# Side-chain requirements of a minibinder against a HigB family toxin

The site on this target, a type II toxin-antitoxin system HigB family toxin from a Parachlamydiaceae bacterium, mixes exposed hydrophobic side chains with charged and polar ones across a β-sheet, its flanking loops and a helix. A binder must cover the nonpolar surface while leaving neighboring polar groups either paired or open to water.

Target sequence: MRIITKRSITECWNRYPDSKPSLAIWEERMYMADCRNHEELKKIFSTADYIPNPYFKHLTLFNIKGNDYRLGVDIFFNTGHIFLKWFGKHSEYDNINFTKLSNEGFRLC

Starting sequence of the 66-residue minibinder: SLEKKFEAVMEFIKDSEEDREIYELFKVNFPKFLKGDEEAKDINFNNMHVLKDQYGDKVEELIKQA

The predicted pose of the binder on its target:
């Protein structure tokens, strides 16, 4: 699957340098993945967590570096594209309502 | 109009080597969006968000004026 874009991932690990090895592994696994739905995705990423959202049909959260970071993405299974929506520390994650997350009023990192 | 906002952003990046992947994705999905494809619309919103994050005020002003 294609991640739009590599620059988005690079910006995330530049902000959180200790996340870089884990983000790089996540990126490689997503690149090699060919998933048609969340069931197939969870076979690769067992902790992947689907979040119902009115703006993103397949908003999905991943754990990065154990429980240290959360990565939120929007997935287009039909086209094989993934957009990074949010990346941050677990403590920052607790302050965000992902069921209401939109493209307005926030930055990726 | 949303059509004009997408067109403005596409024109902004059309000759950018750095943004070629996003431009090609817009180019594939803009005709589908015009025909009412909701998935193509959502992809183009995501493309626009990536460019807002990368370019900040420059892209925000293009969208606002379109």

All structures and outcomes described here were computed by structure prediction, and none was measured. Each design carried one replacement and was compared with the current lead, the best design up to that point.

## Helix 3 and the interface margins

I43V, in binder helix 3, sharply reduced predicted binding relative to the starting design and was dropped. Both Ile43 and Val43 rested against target Phe76. Valine is one carbon smaller and may have filled the space less well, although the contacts did not explain so large a loss.

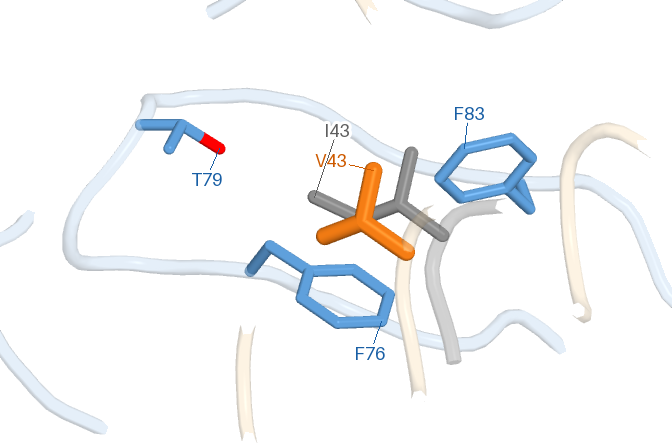
The I43V replacement, with the old side chain in gray, the new one in orange, and target Phe76, Thr79 and Phe83 in blue. Throughout, dashed lines are the polar contacts of just the one model drawn; the description keeps to bonds found in a majority of the models.

F45L, also in helix 3, gave higher predicted affinity, and this design became the current lead. Binder Phe45 had only grazed target Asn103, and Leu45 did the same, so the gain had no evident source at the interface.

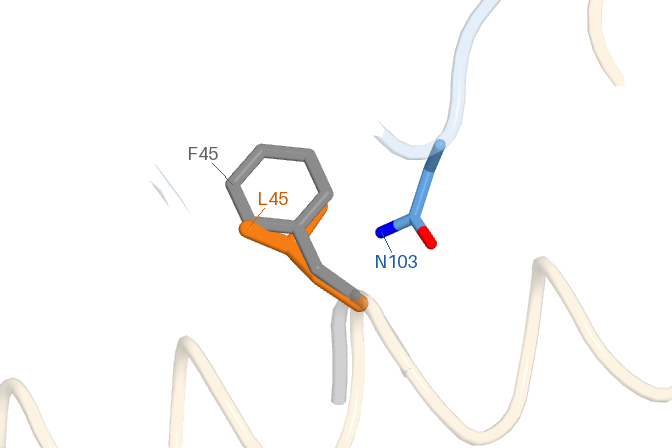
F45L beside target Asn103.

V28E, in helix 2, left predicted binding unchanged and was not kept. Neither valine nor glutamate made a persistent contact with the target, which probably explains why the added charge mattered little.

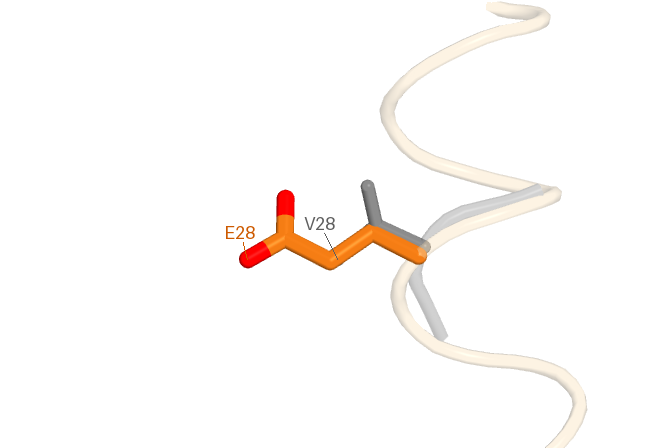
V28E, with no target residue near enough to be drawn.

E39Q, in helix 3, was predicted to be tolerated, with no gain to displace the current lead. Like Glu39, binder Gln39 lay against target Phe76 and hydrogen-bonded to Asn78. An amide of the same length thus appeared to serve as well as the carboxylate, suggesting that the charge was dispensable.

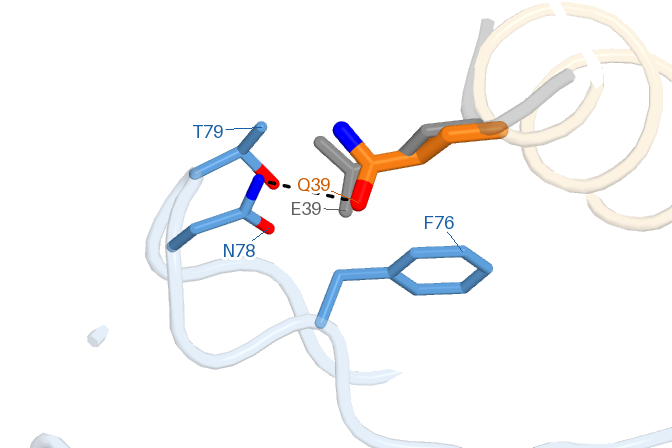
E39Q with target Phe76, Asn78 and Thr79.

The E39N design scored far below the current lead. Binder Asn39 kept the contact with target Phe76 and the hydrogen bond to Asn78, and added a bond to Lys57. Elsewhere, binder Asn46 lost its hydrogen bond to target Asp74. The shorter side chain may have reached its partners only at the expense of the fit farther along the helix.

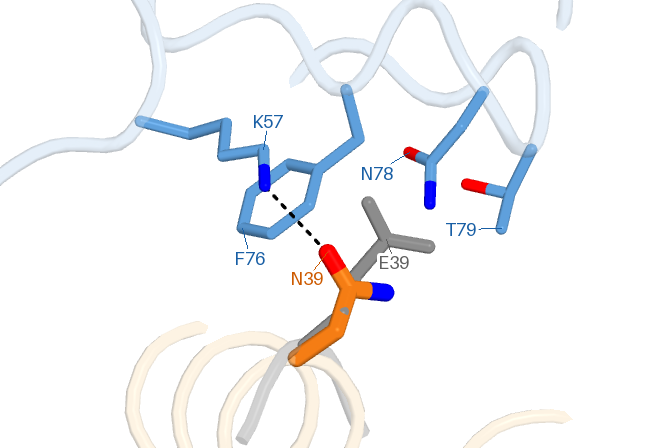
E39N with target Lys57, Phe76, Asn78 and Thr79.

With Y55F, in helix 3, predicted affinity was about the same, and the current lead was retained. Binder Tyr55 had brushed target Arg7, whereas Phe55 had no lasting target contact. The hydroxyl group apparently contributed little.

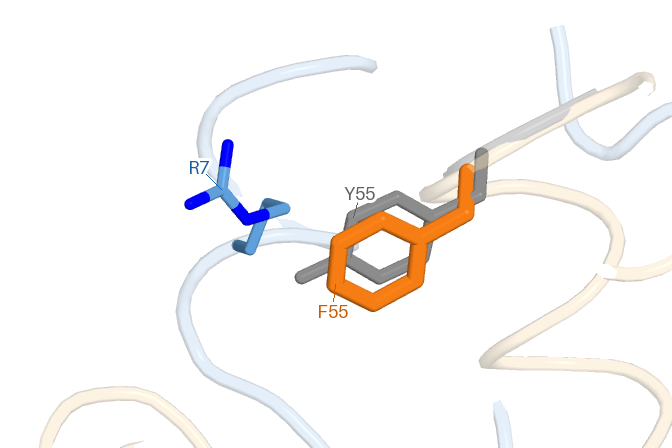
Y55F near target Arg7.

## Contacts across the target sheet

N47I, in helix 3, was disfavored by the calculation. Isoleucine lay against target Phe83 as asparagine had, and binder Asp42 gained packing and a hydrogen bond with target His58. However, binder Glu21 and Leu25 both lost contact with target Ile4, and binder His49 lost its hydrogen bond to target Asn103. Although a nonpolar side chain generally suits a phenyl ring, the branched isoleucine may have shifted the binder on the sheet.

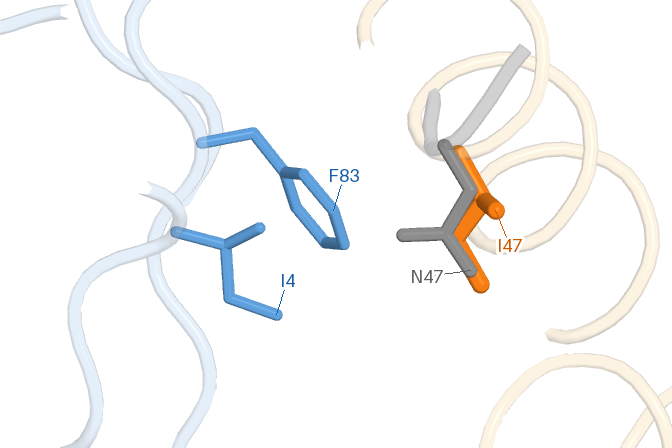
N47I with target Ile4 and Phe83.

E21S, in helix 2, lowered predicted affinity. In the current lead, binder Glu21 formed a salt bridge with target Arg2 and leaned on Ile4. Serine, short and uncharged, kept neither interaction, which plausibly accounted for the decline.

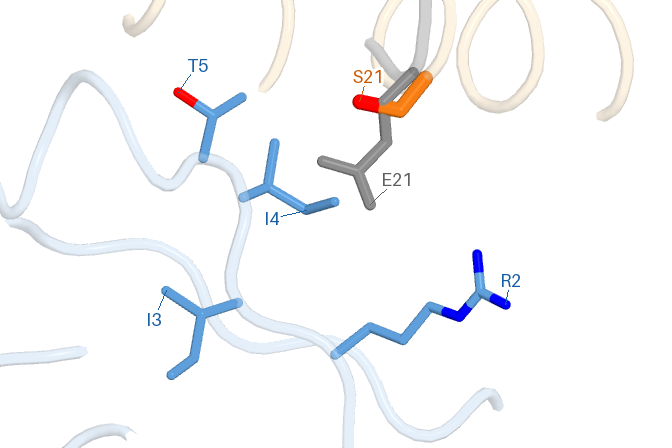
E21S with target Arg2, Ile3, Ile4 and Thr5.

E21V, at the same position, was predicted to be severely damaging. The binder could not be placed reliably on the target, so no new contacts could be assigned. Valine cannot reproduce the salt bridge to target Arg2, but that alone would not explain a larger loss than with serine.

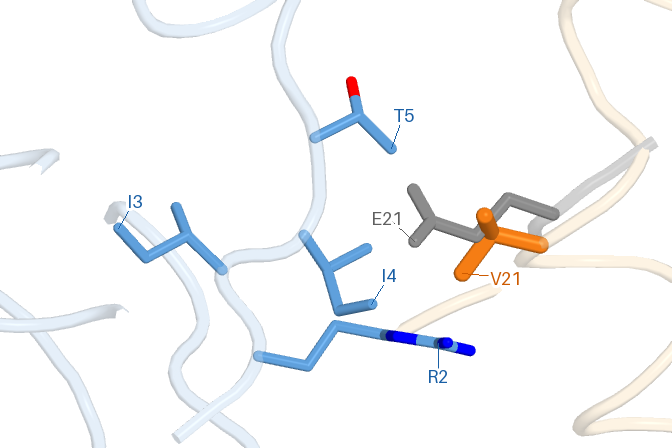
E21V and target residues Arg2 through Thr5.

Predicted binding was reduced by L25D, a turn farther along helix 2. Binder Leu25 had covered target Ile4 and His81, whereas Asp25 stayed against His81, hydrogen-bonded to it and formed a salt bridge with Arg2. Binder Ile43 and Val50 gained contacts with target His81 and Ile4, respectively. In exchange, binder Glu21 left target Ile4, and hydrogen bonds were lost from binder Asn46 to target Asp74 and from binder His49 to target Lys85. The new polar pairs apparently did not repay the loss of leucine's nonpolar cover and the wider rearrangement.

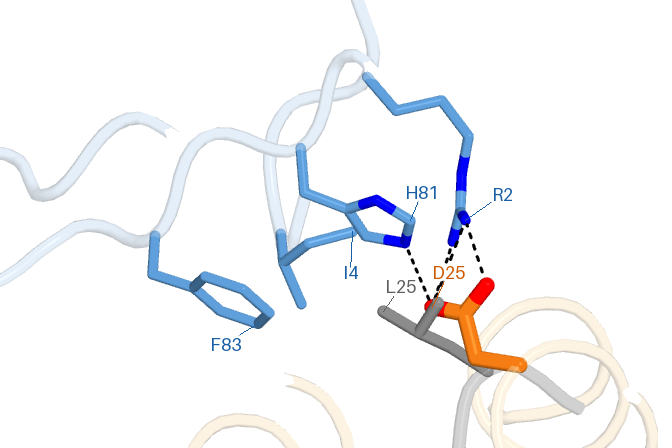
L25D with target Arg2, Ile4, His81 and Phe83.

## The target edge at Phe76 and Asn78

E39F, in helix 3, gave much lower predicted affinity. Binder Phe39 touched target Asn78 but could not hydrogen-bond to it, and the contact that glutamate had made with Phe76 disappeared. A new salt bridge between binder Asp42 and target Lys57 evidently did not compensate.

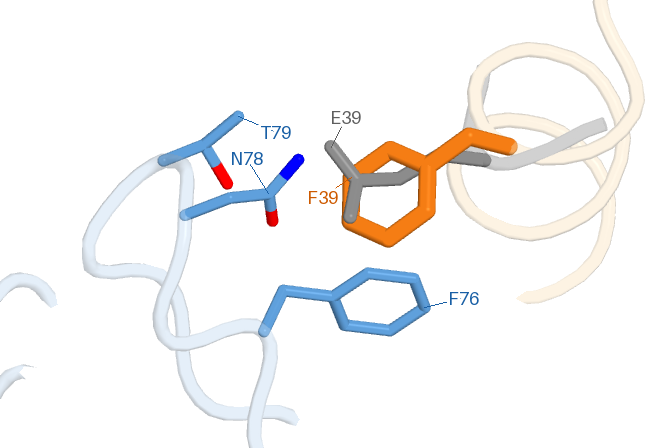
E39F beside target Phe76, Asn78 and Thr79.

The calculation strongly disfavored E39K. Lysine lay along target Phe76 and Asn78 without glutamate's hydrogen bond to the latter. Because neutral glutamine had been tolerated, the missing bond or the added positive charge was a likelier cause than removal of the negative charge.

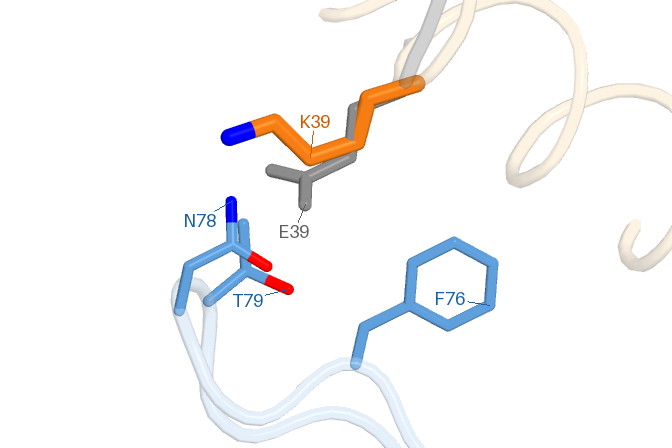
E39K near target Phe76, Asn78 and Thr79.

The E39M design scored far below the current lead, which therefore kept Glu39. Methionine contacted target Phe76 and Asn78 without a hydrogen bond, and binder Asn47 lost its contact with target Phe83. Together, the replacements suggested that position 39 needed both reach and a good hydrogen-bond acceptor at its tip, a combination supplied only by glutamate and glutamine.

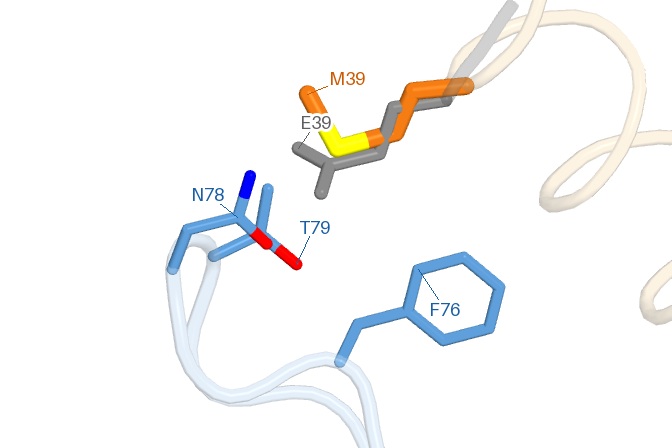
E39M alongside target Phe76, Asn78 and Thr79.

## Helix 2 against the target's first strand

L25F greatly reduced predicted binding. Leucine had fitted against target Ile4 and His81, but with phenylalanine the calculation found no dependable binding arrangement. The ring may have been too bulky. Taken with L25D, this suggested a preference for a nonpolar side chain of moderate size.

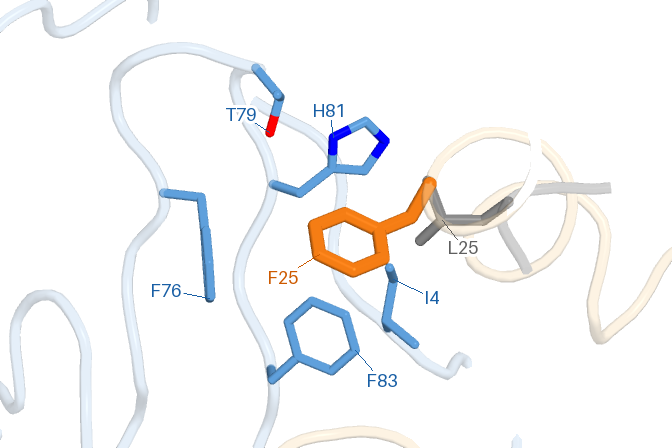
L25F with target Ile4, Phe76, Thr79, His81 and Phe83.

For E21I, predicted affinity was lower, and the current lead again stood. Binder Ile21 only skimmed target Arg2 and Ile4, where glutamate had provided a salt bridge and packing. Every replacement tried here was consistent with a need for glutamate's length and charge, although the contacts did not show why valine fared worst.

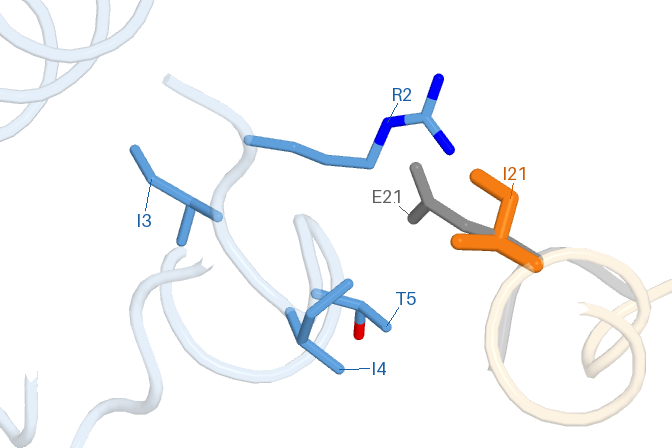
E21I near target Arg2, Ile3, Ile4 and Thr5.

## Helix 3 near target Lys85 and the C-terminal loop

N46H improved predicted binding and joined F45L in the current lead. Binder Asn46 had hydrogen-bonded to target Asp74 and Lys85 and rested on Phe83. His46 preserved these interactions and also packed against target Phe56, Asp74, Phe76 and Lys85, while binder Asp53 lost its hydrogen bond to the backbone of target Leu108. An imidazole ring can both donate and accept hydrogen bonds and offers a broad, flat face, which probably suited this mixture of charged and aromatic neighbors.

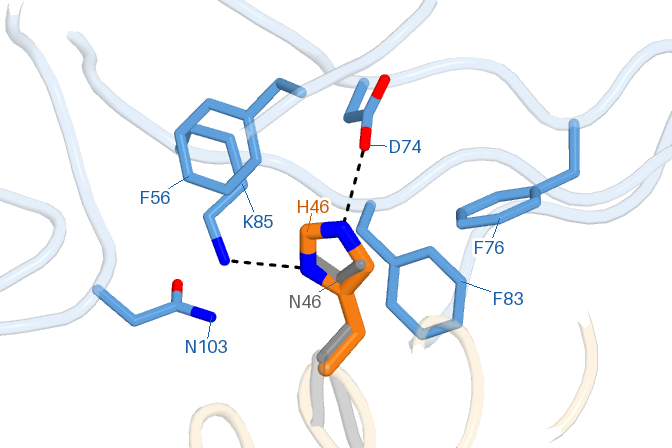
N46H with target Phe56, Asp74, Phe76, Phe83, Lys85 and Asn103.

H49F, a turn along the same helix, was predicted to be advantageous and was carried forward. Binder His49 had lain against target Asn103 and Phe106, with hydrogen bonds to Lys85 and to the side chain and backbone of Asn103. Phe49 kept the packing and gave up those bonds. Nearby, binder Asp53 gained contact with target Phe106, and binder Gln54 gained a hydrogen bond to target Ser8. Histidine's bonds may have offered little over hydration, leaving a nonpolar ring the better neighbor for target Phe106.

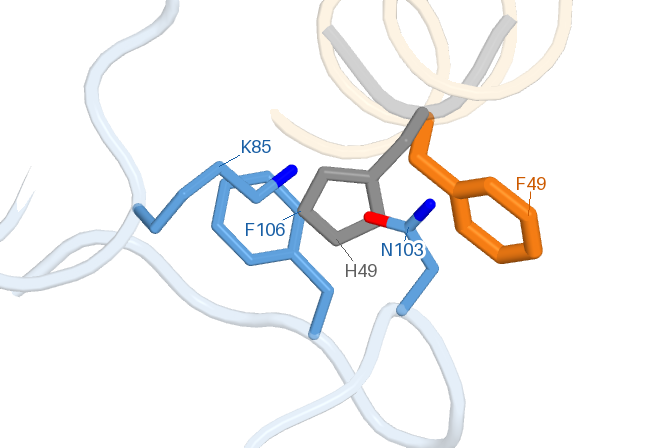
H49F with target Lys85, Asn103 and Phe106.

## The interface as a whole

The best design combined F45L, N46H and H49F. It scored far above the starting design, and its interface was predicted with confidence.

Final sequence: SLEKKFEAVMEFIKDSEEDREIYELFKVNFPKFLKGDEEAKDINLHNMFVLKDQYGDKVEELIKQA

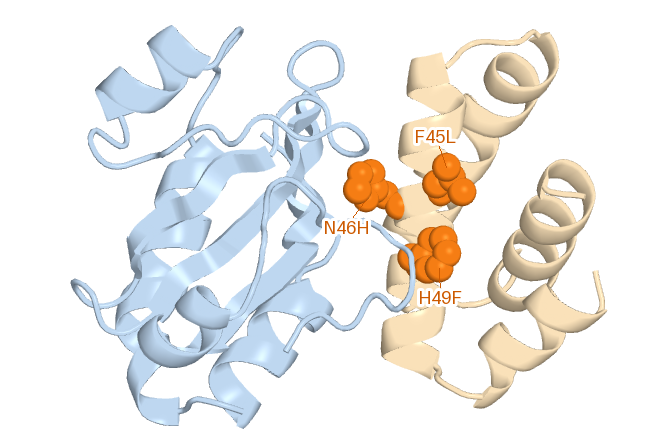
The final complex, with the target in pale blue, the binder in pale orange and the side chains changed from the start as orange spheres.

On binder helix 3, the predictions favored a hydrogen-bonding ring, His46, against target Asp74, Lys85 and the surrounding phenylalanines. With His46 present, they preferred a nonpolar ring, Phe49, beside target Phe106. They also favored isoleucine over valine at position 43 against target Phe76, asparagine over isoleucine at position 47 against target Phe83, and glutamate or glutamine at position 39 to bond with target Asn78. Leucine was preferred at position 45 for reasons that remained unclear.

On helix 2, the predictions favored a long acidic side chain, Glu21, opposite target Arg2 and a medium-sized aliphatic one, Leu25, over target Ile4 and His81. Binder Glu18, Ile22, Asp42, Asp53 and Gln54 completed the modelled interface but were not varied, while peripheral positions 28 and 55 tolerated the replacements tried.

The changes to avoid, according to the calculation, were shorter or uncharged side chains in place of Glu21, a negative charge or a bulky ring at position 25, and a shortened, nonpolar or basic side chain at position 39. Neither added hydrophobicity nor an extra polar bond reliably raised predicted affinity, which appeared to depend on matching each side chain's reach and shape to its neighbors on the target.